Mutations in an antibody Fv against the FUBP1 KH domain

Target, the KH domain of human Far upstream element-binding protein 1 (residues cited without a chain prefix): NEGIDVPIPRFAVGIVIGRNGEMIKKIQNDAGVRIQFKPDDGTTPERIAQITGPPDRCQHAAEII

Starting Fv (heavy chain, HC, and light chain, LC, each numbered sequentially): VH: EVQLVQSGAEVKKPGSSVKVSCKASGGTFSDYAISWVRQAPGQGLEWMGVIFILVDYANYAQKFQGRVTITADESTSTAYMELSSLRSEDTAVYYCARTKIIGLKLNGEIYWGQGTLVTVSS VL: NFMLTQPHSVSESPGKTVTISCTRSSGSIGSNGVQWYQQRPGSAPTTVIYDNSKRASGVPDRFSGSIDSSSNSASLTISGLKTEDEADYYCQSFVFKLAAAVFGGGTKLTVL

The two are predicted to dock like this:
């Protein structure tokens, strides 16, 4: 499973996803990756965004975020 | 055309609350973060807090935690700042300021409201 | 948290060049973007520079912003100084991860 994990402040998760998921869909399409947030118990200050794809594309997506 | 228009000047008694409005025009309201900044007479700019409209998330400077509430109404494109338990040292001009969120970055020119004078006196 | 420190005042003659500094106490200057605001007496602030070096709309090109990593400071440079440039100038950064802004204390520019 090629990919990287990017920590995202909890308040910002909705900004990454965007209204109706449009922002995260755009990032995935533009960078050529898949992005999925790890489940958590709701208590941590950060969520983990799992970015899956070719290494150079994952790095690009992480820089967009 | 981007504009931030704030509500008019207010005179308040100590112990009361004030709620200042900031109506934004131009662009998509939910794309923005709105900060509130005040300036006491003869003093510098003091950051009070911010709201991220899209996610309805507000954060406040420690000094104001517990006394300030920042909210937004998407249907009217208006942000609000309410400061409670007013004292004479809260006399200041209160400004709203808007900037665009691109990715996880405030990335854009900052636009300022005209300011709202709040005078707290007995 | 970090602080942004500005000189209290600077002065210079019309036609000359002035530089106002903004020094960051910890972490790299410019990493969160540095904004510069101008506030004339009795007026609301207006944006002169954002994101370290980008001029706001309508701001003359004699205003420029720059970053100096070695001194960990940002600078607002005003060339061809005019009497209408007399104002207070503030630097500011916003730390997105903390959802918090940091303002410098402001610099009074006198043009004589």
């Amino acid at each position: 499973n090629e990919g990287i994990d990017v920590p995202i402040p909890r308040f910002a998760v909705g900004i990454v996803i965007g209204r109706n998921g449009e922002m995260i869909k755009k990032i995935q399409n533009d960078a050529g990756v898949r992005i999925q947030f790890k489940p958590d118990d709701g208590t941590t200050p950060e969520r983990i965004a799992q970015i899956t794809g070719p290494p150079d594309r994952c790095q690009h997506a992480a820089e967009i975020i | 055309e981007v504009q931030l228009v704030q509500s008019g000047a207010e005179v308040k008694k100590p112990g009361s609350s004030v709620k200042v409005s900031c109506k934004a025009s131009g662009g998509t309201f939910s794309d923005y973060a709105i900060s509130w900044v005040r300036q006491a007479p003869g003093q510098g700019l003091e950051w009070m807090g911010v709201i991220f409209i899209l996610v309805d998330y507000a954060n406040y400077a420690q000094k104001f935690q517990g006394r300030v509430t920042i909210t937004a109404d998407e249907s009217t494109s208006t942000a609000y700042m309410e400061l409670s338990s007013l004292r004479s040292e809260d006399t200041a001009v209160y400004y709203c300021a808007r900037t665009k969120i691109i990715g996880l970055k405030l990335n854009g020119e900052i636009y300022w409201g005209q300011g709202t004078l709040v005078t707290v006196s007995s | 948290n970090f602080m942004l420190t500005q000189p209290h005042s600077v002065s210079e003659s019309p036609g000359k060049t002035v530089t106002i500094s903004c020094t960051r106490s910890s972490g790299s200057i410019g990493s969160n973007g540095v904004q510069w605001y101008q506030q004339r007496p009795g007026s609301a602030p207006t944006t002169v520079i954002y994101d370290n070096s980008k001029r706001a709309s309508g701001v003359p090109d004699r205003f420029s912003g720059s970053i100096d990593s070695s001194s960990n400071s940002a600078s607002l440079t005003i060339s061809g100084l005019k009497t209408e440039d007399e104002a207070d100038y503030y630097c500011q950064s916003f730390v997105f991860k903390l959802a918090a802004a940091v303002f410098g204390g402001g610099t009074k520019l006198t043009v004589l």

All structures and effects on binding are a prediction model's estimates, not measurements.

Round 1. HC S30W, HC L104Y, LC F96I and LC A99R enter together. Beforehand, HC S30 hydrogen-bonds to R19, HC L104 sits among I8, A12, I15, V16 and I65, and both LC residues touch F11. The predicted effect on binding is strongly negative, so the starting Fv remains the current lead. The variant cannot be placed reliably on the target, and no single mutation can be blamed.

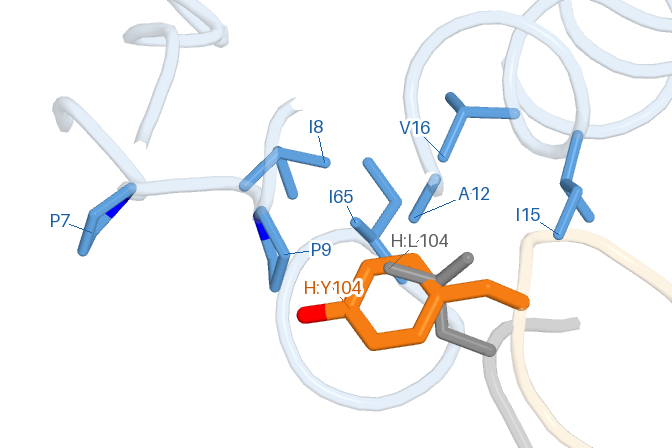
HC L104Y, with the old side chain gray, the new one orange, and target residues including I8, A12 and I15 blue. Each close-up shows one of several predicted models, with close polar atoms joined by dashes; a bond that most other predictions lack is treated as absent in the text.

Round 2. HC Y57H replaces a CDR-H2 tyrosine that rests against F11. The variant is expected to fall short of the current lead. Histidine still meets F11, but surrounding contacts shift: LC F96 moves from F11 to I15, and the R19 salt bridge passes from HC E74 to HC D31. The smaller, more polar ring may suit F11 less well.

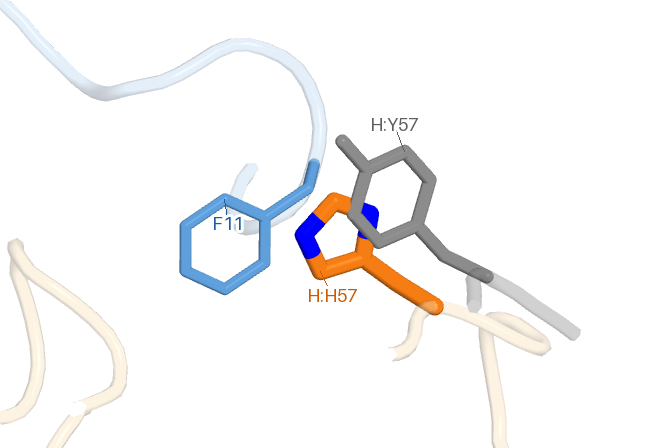
HC Y57H beside target F11.

Round 3. HC L104V shortens the CDR-H3 leucine lodged among I8, A12, I15, V16 and I65. This lowers predicted affinity, and the mutation is dropped. Valine no longer reaches I15 or V16 and, despite gains elsewhere, the HC E74 salt bridge disappears. This hydrophobic patch probably needs leucine's reach.

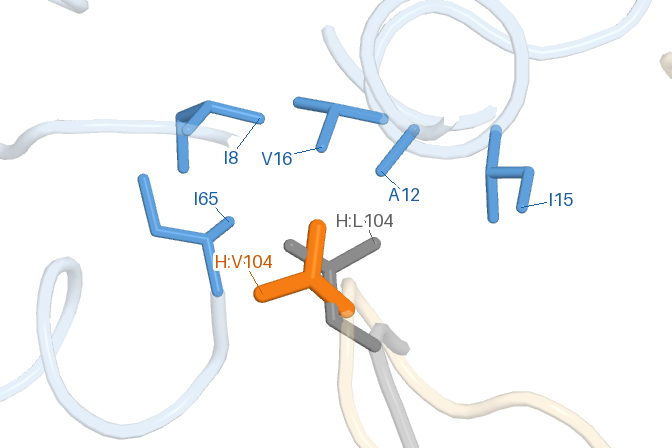
HC L104V with target I8, A12, I15, V16 and I65.

Round 4. HC I102Y changes a CDR-H3 residue with no lasting target contact, while LC K97R changes a CDR-L3 lysine that touches P9 and pairs with E46. The variant's modelled affinity is much higher, and it becomes the current lead. HC Y102 lies against M23, K26, I27 and I64 and hydrogen-bonds to D30. LC R97 keeps P9 and trades the salt bridge for hydrogen bonds to the P7 and I65 backbone. HC L104 also gains a main-chain hydrogen bond with I64. Both the added aromatic surface and arginine's multiple donors plausibly help, but their shares cannot be separated.

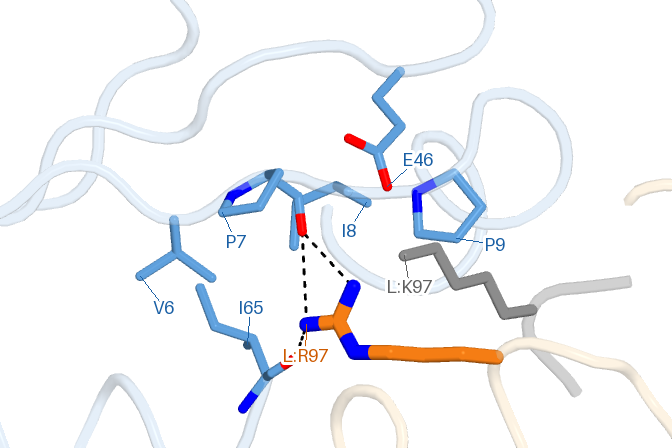
LC K97R with target P7, P9, E46 and I65.

Round 5. LC R97I removes the arginine that touches P9 and bonds to the P7 and I65 backbone. The computed effect on binding is slightly negative, so arginine stays. Isoleucine retains only P9, and its lack of side-chain donors likely explains the small cost.

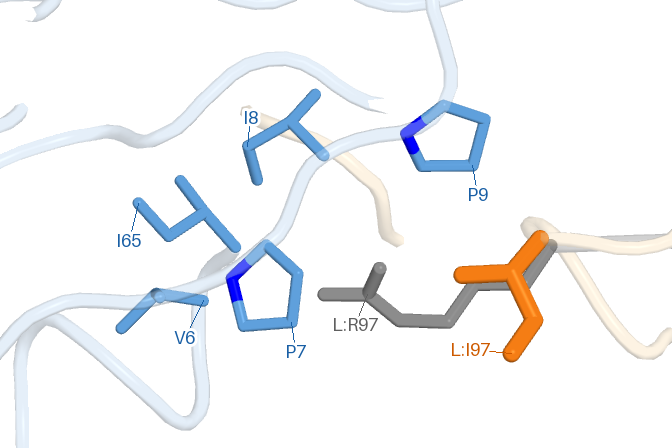
LC R97I near target P7, P9 and I65.

Round 6. HC I110P alters a CDR-H3 position that does not steadily touch the target. The variant is expected to bind slightly better than the current lead, and replaces it. Proline makes no steady contact either, so contacts do not explain the gain; it may restrain the loop.

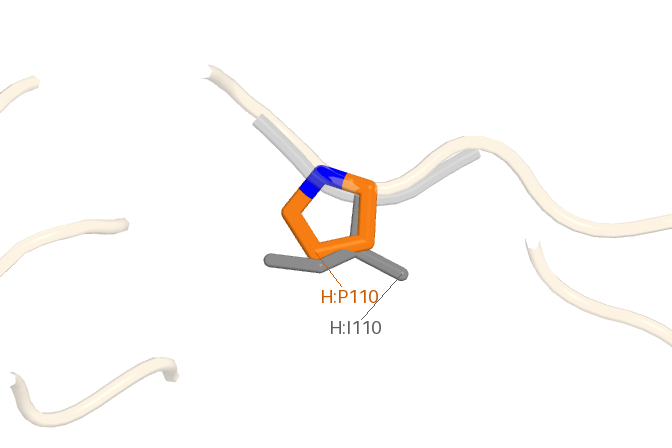
HC I110P, with no target residue near enough to draw.

Round 7. HC I101V trims a CDR-H3 residue that grazes I15 and M23. It leaves predicted affinity about unchanged and is not adopted. Valine grazes the same pair, and LC F96 regains F11. Isoleucine's extra methyl group appears dispensable.

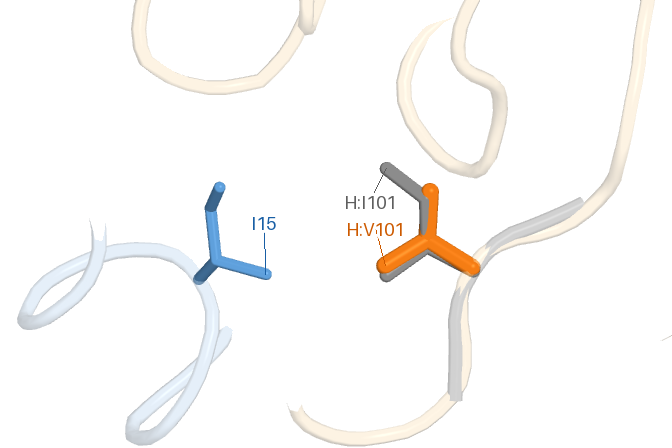
HC I101V beside target I15.

Round 8. LC R97N puts a short amide in place of the arginine reaching P7, P9 and I65. Modelled affinity is lower than that of the current lead. Asparagine only brushes P9 and F11, suggesting that polarity is of little use without the length to reach the target backbone.

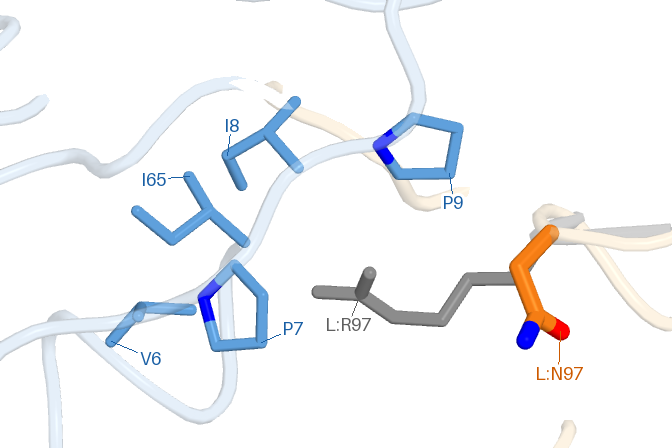
LC R97N near target P7, P9 and I65.

Round 9. HC I53P in CDR-H2 and HC I101V are combined with LC G30R and LC G33A in CDR-L1. HC I101 skims I15 and M23; the other original residues have no persistent contact. The predicted effect on binding is slightly positive, and all four join the current lead. The mutated positions add no contacts, although LC F96 and LC A99 now lie against F11. A change in loop shape is possible, but no individual mutation can be credited.

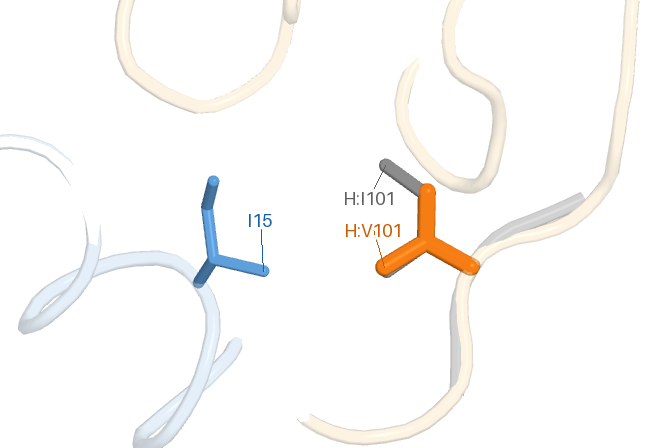
HC I101V, one of this round's mutations, with target I15.

Round 10. HC L54D puts a charge on a CDR-H2 position that leans on G18 and R19. The variant is expected to bind less well than the current lead. Aspartate forms a salt bridge and hydrogen bonds with R19, while HC S30 loses its bond to R19 and LC F96 leaves F11. The new polar interactions may not repay the cost of desolvating a carboxylate and giving up leucine's packing.

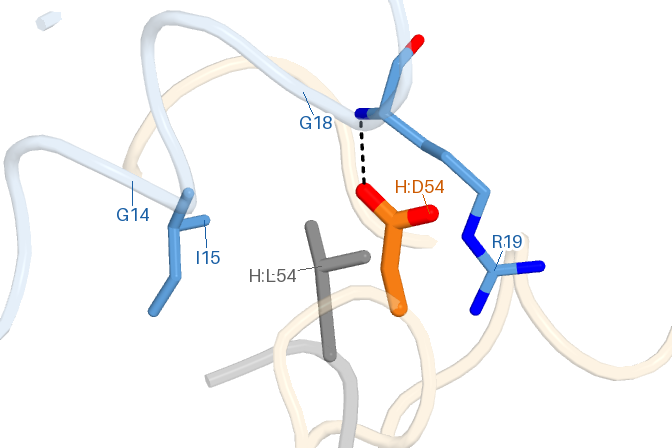
HC L54D with target G14, I15, G18 and R19.

Round 11. HC V55T, HC V101Y, HC Y102K and LC R97H enter together. Beforehand, HC V55 covers G14 and I15, HC V101 grazes I15 and M23, HC Y102 engages M23, K26, I27, D30 and I64, and LC R97 holds P7, P9 and I65. The set sharply lowers computed affinity and is discarded. HC Y101 meets I15, but HC T55 keeps only G14, LC H97 keeps only P9, and HC K102 disengages. The bond between HC L104 and I64 also goes. Losing the aromatic packing at HC 102 and the backbone bonds probably contributes, though no mutation is isolated.

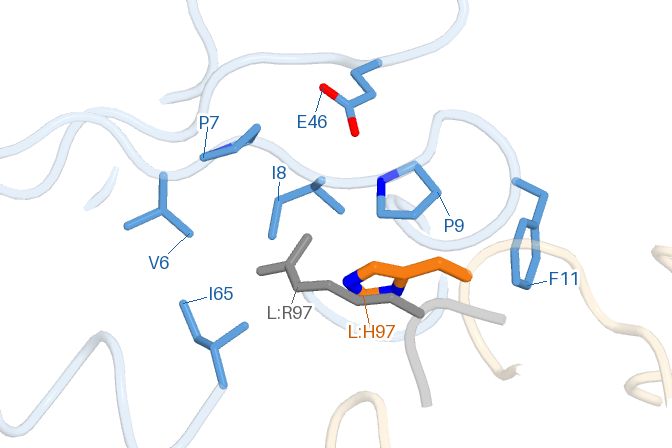
LC R97H with target P7, P9, F11, E46 and I65.

Round 12. LC R97F substitutes an aromatic ring for the arginine at P7, P9 and I65. Predicted affinity is lower than the current lead's. Phenylalanine rests on P9 and E46, which apparently cannot make up for the missing hydrogen bonds.

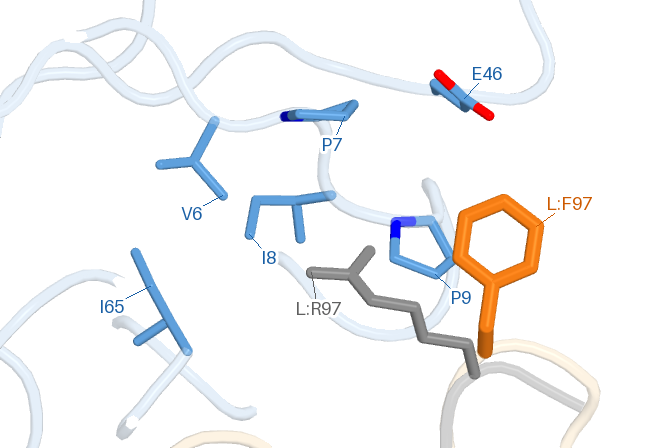
LC R97F with target P7, P9, E46 and I65.

Round 13. HC F52Y adds a hydroxyl to a CDR-H2 ring touching F11 and I15, and LC R97W replaces the arginine at P7, P9 and I65. The modelled effect on binding is strongly negative, and neither is kept. HC Y52 loses F11, and LC W97 covers P7, I8 and P9 without hydrogen bonding. HC L104 also loses A12 and I15, and LC F96 loses F11. Added bulk at either site may unseat the hydrophobic contacts.

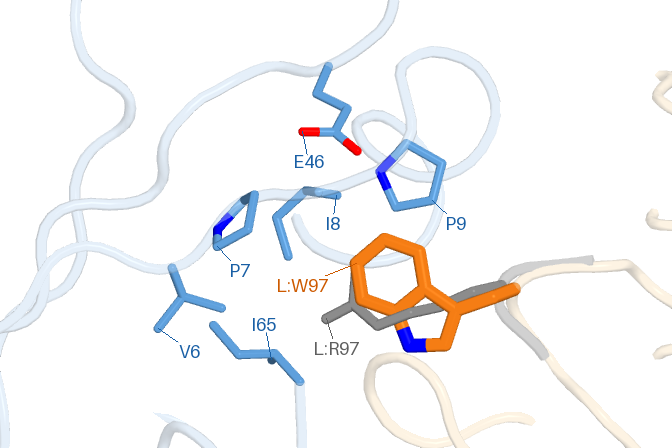
LC R97W with target P7, I8 and P9.

Round 14. HC Y102V removes the tyrosine engaging M23, K26, I27, D30 and I64, while HC G103L enlarges a glycine lying lightly against I15, M23, I27 and I64. The variant is expected to fall short of the current lead. HC V102 has no stable contact, and HC L103 takes over M23, I27 and I64, but not K26 or D30. HC F52 loses I15, and HC L104 loses A12 and I15, although HC L54 and HC V101 gain I15. Leucine may replace the tyrosine only partly while displacing its neighbours.

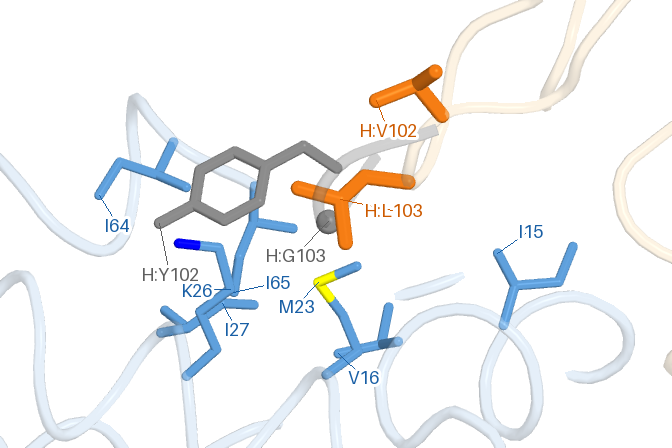
HC Y102V and HC G103L with target I15, M23, K26, I27 and I64.

The best design carries HC I53P, I101V, I102Y and I110P with LC G30R, G33A and K97R. It has a confidently modelled interface and is predicted to bind far better than the starting Fv: VH: EVQLVQSGAEVKKPGSSVKVSCKASGGTFSDYAISWVRQAPGQGLEWMGVIFPLVDYANYAQKFQGRVTITADESTSTAYMELSSLRSEDTAVYYCARTKVYGLKLNGEPYWGQGTLVTVSS VL: NFMLTQPHSVSESPGKTVTISCTRSSGSIRSNAVQWYQQRPGSAPTTVIYDNSKRASGVPDRFSGSIDSSSNSASLTISGLKTEDEADYYCQSFVFRLAAAVFGGGTKLTVL

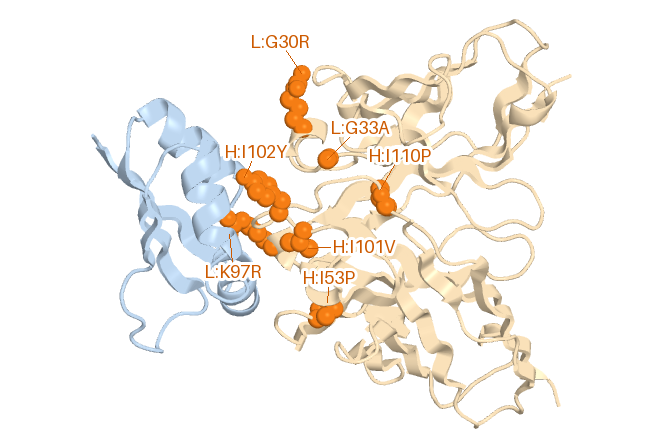
The final complex, with the target pale blue, the binder pale orange and side chains that differ from the start as orange spheres.

The predictions favor a hydrophobic centre, with leucine at HC 104 reaching I8, A12, I15, V16 and I65, and aromatic HC F52, HC Y57 and LC F96 around F11. Nonpolar HC L54 and HC V55 cover the stretch from G14 to R19, while HC S30 and HC E74 give R19 polar partners. The largest predicted gain comes jointly from tyrosine at HC 102, which spans the M23 to D30 helix, and arginine at LC 97, whose long side chain bonds to the P7 and I65 backbone. Mutations without firm contacts offer slight gains at most. The predictions argue against shortening HC 104, histidine at HC 57, aspartate at HC 54 and replacing LC R97. They also disfavor losing HC Y102 or enlarging HC 52, 103 or 104, although that evidence comes only from combined mutations.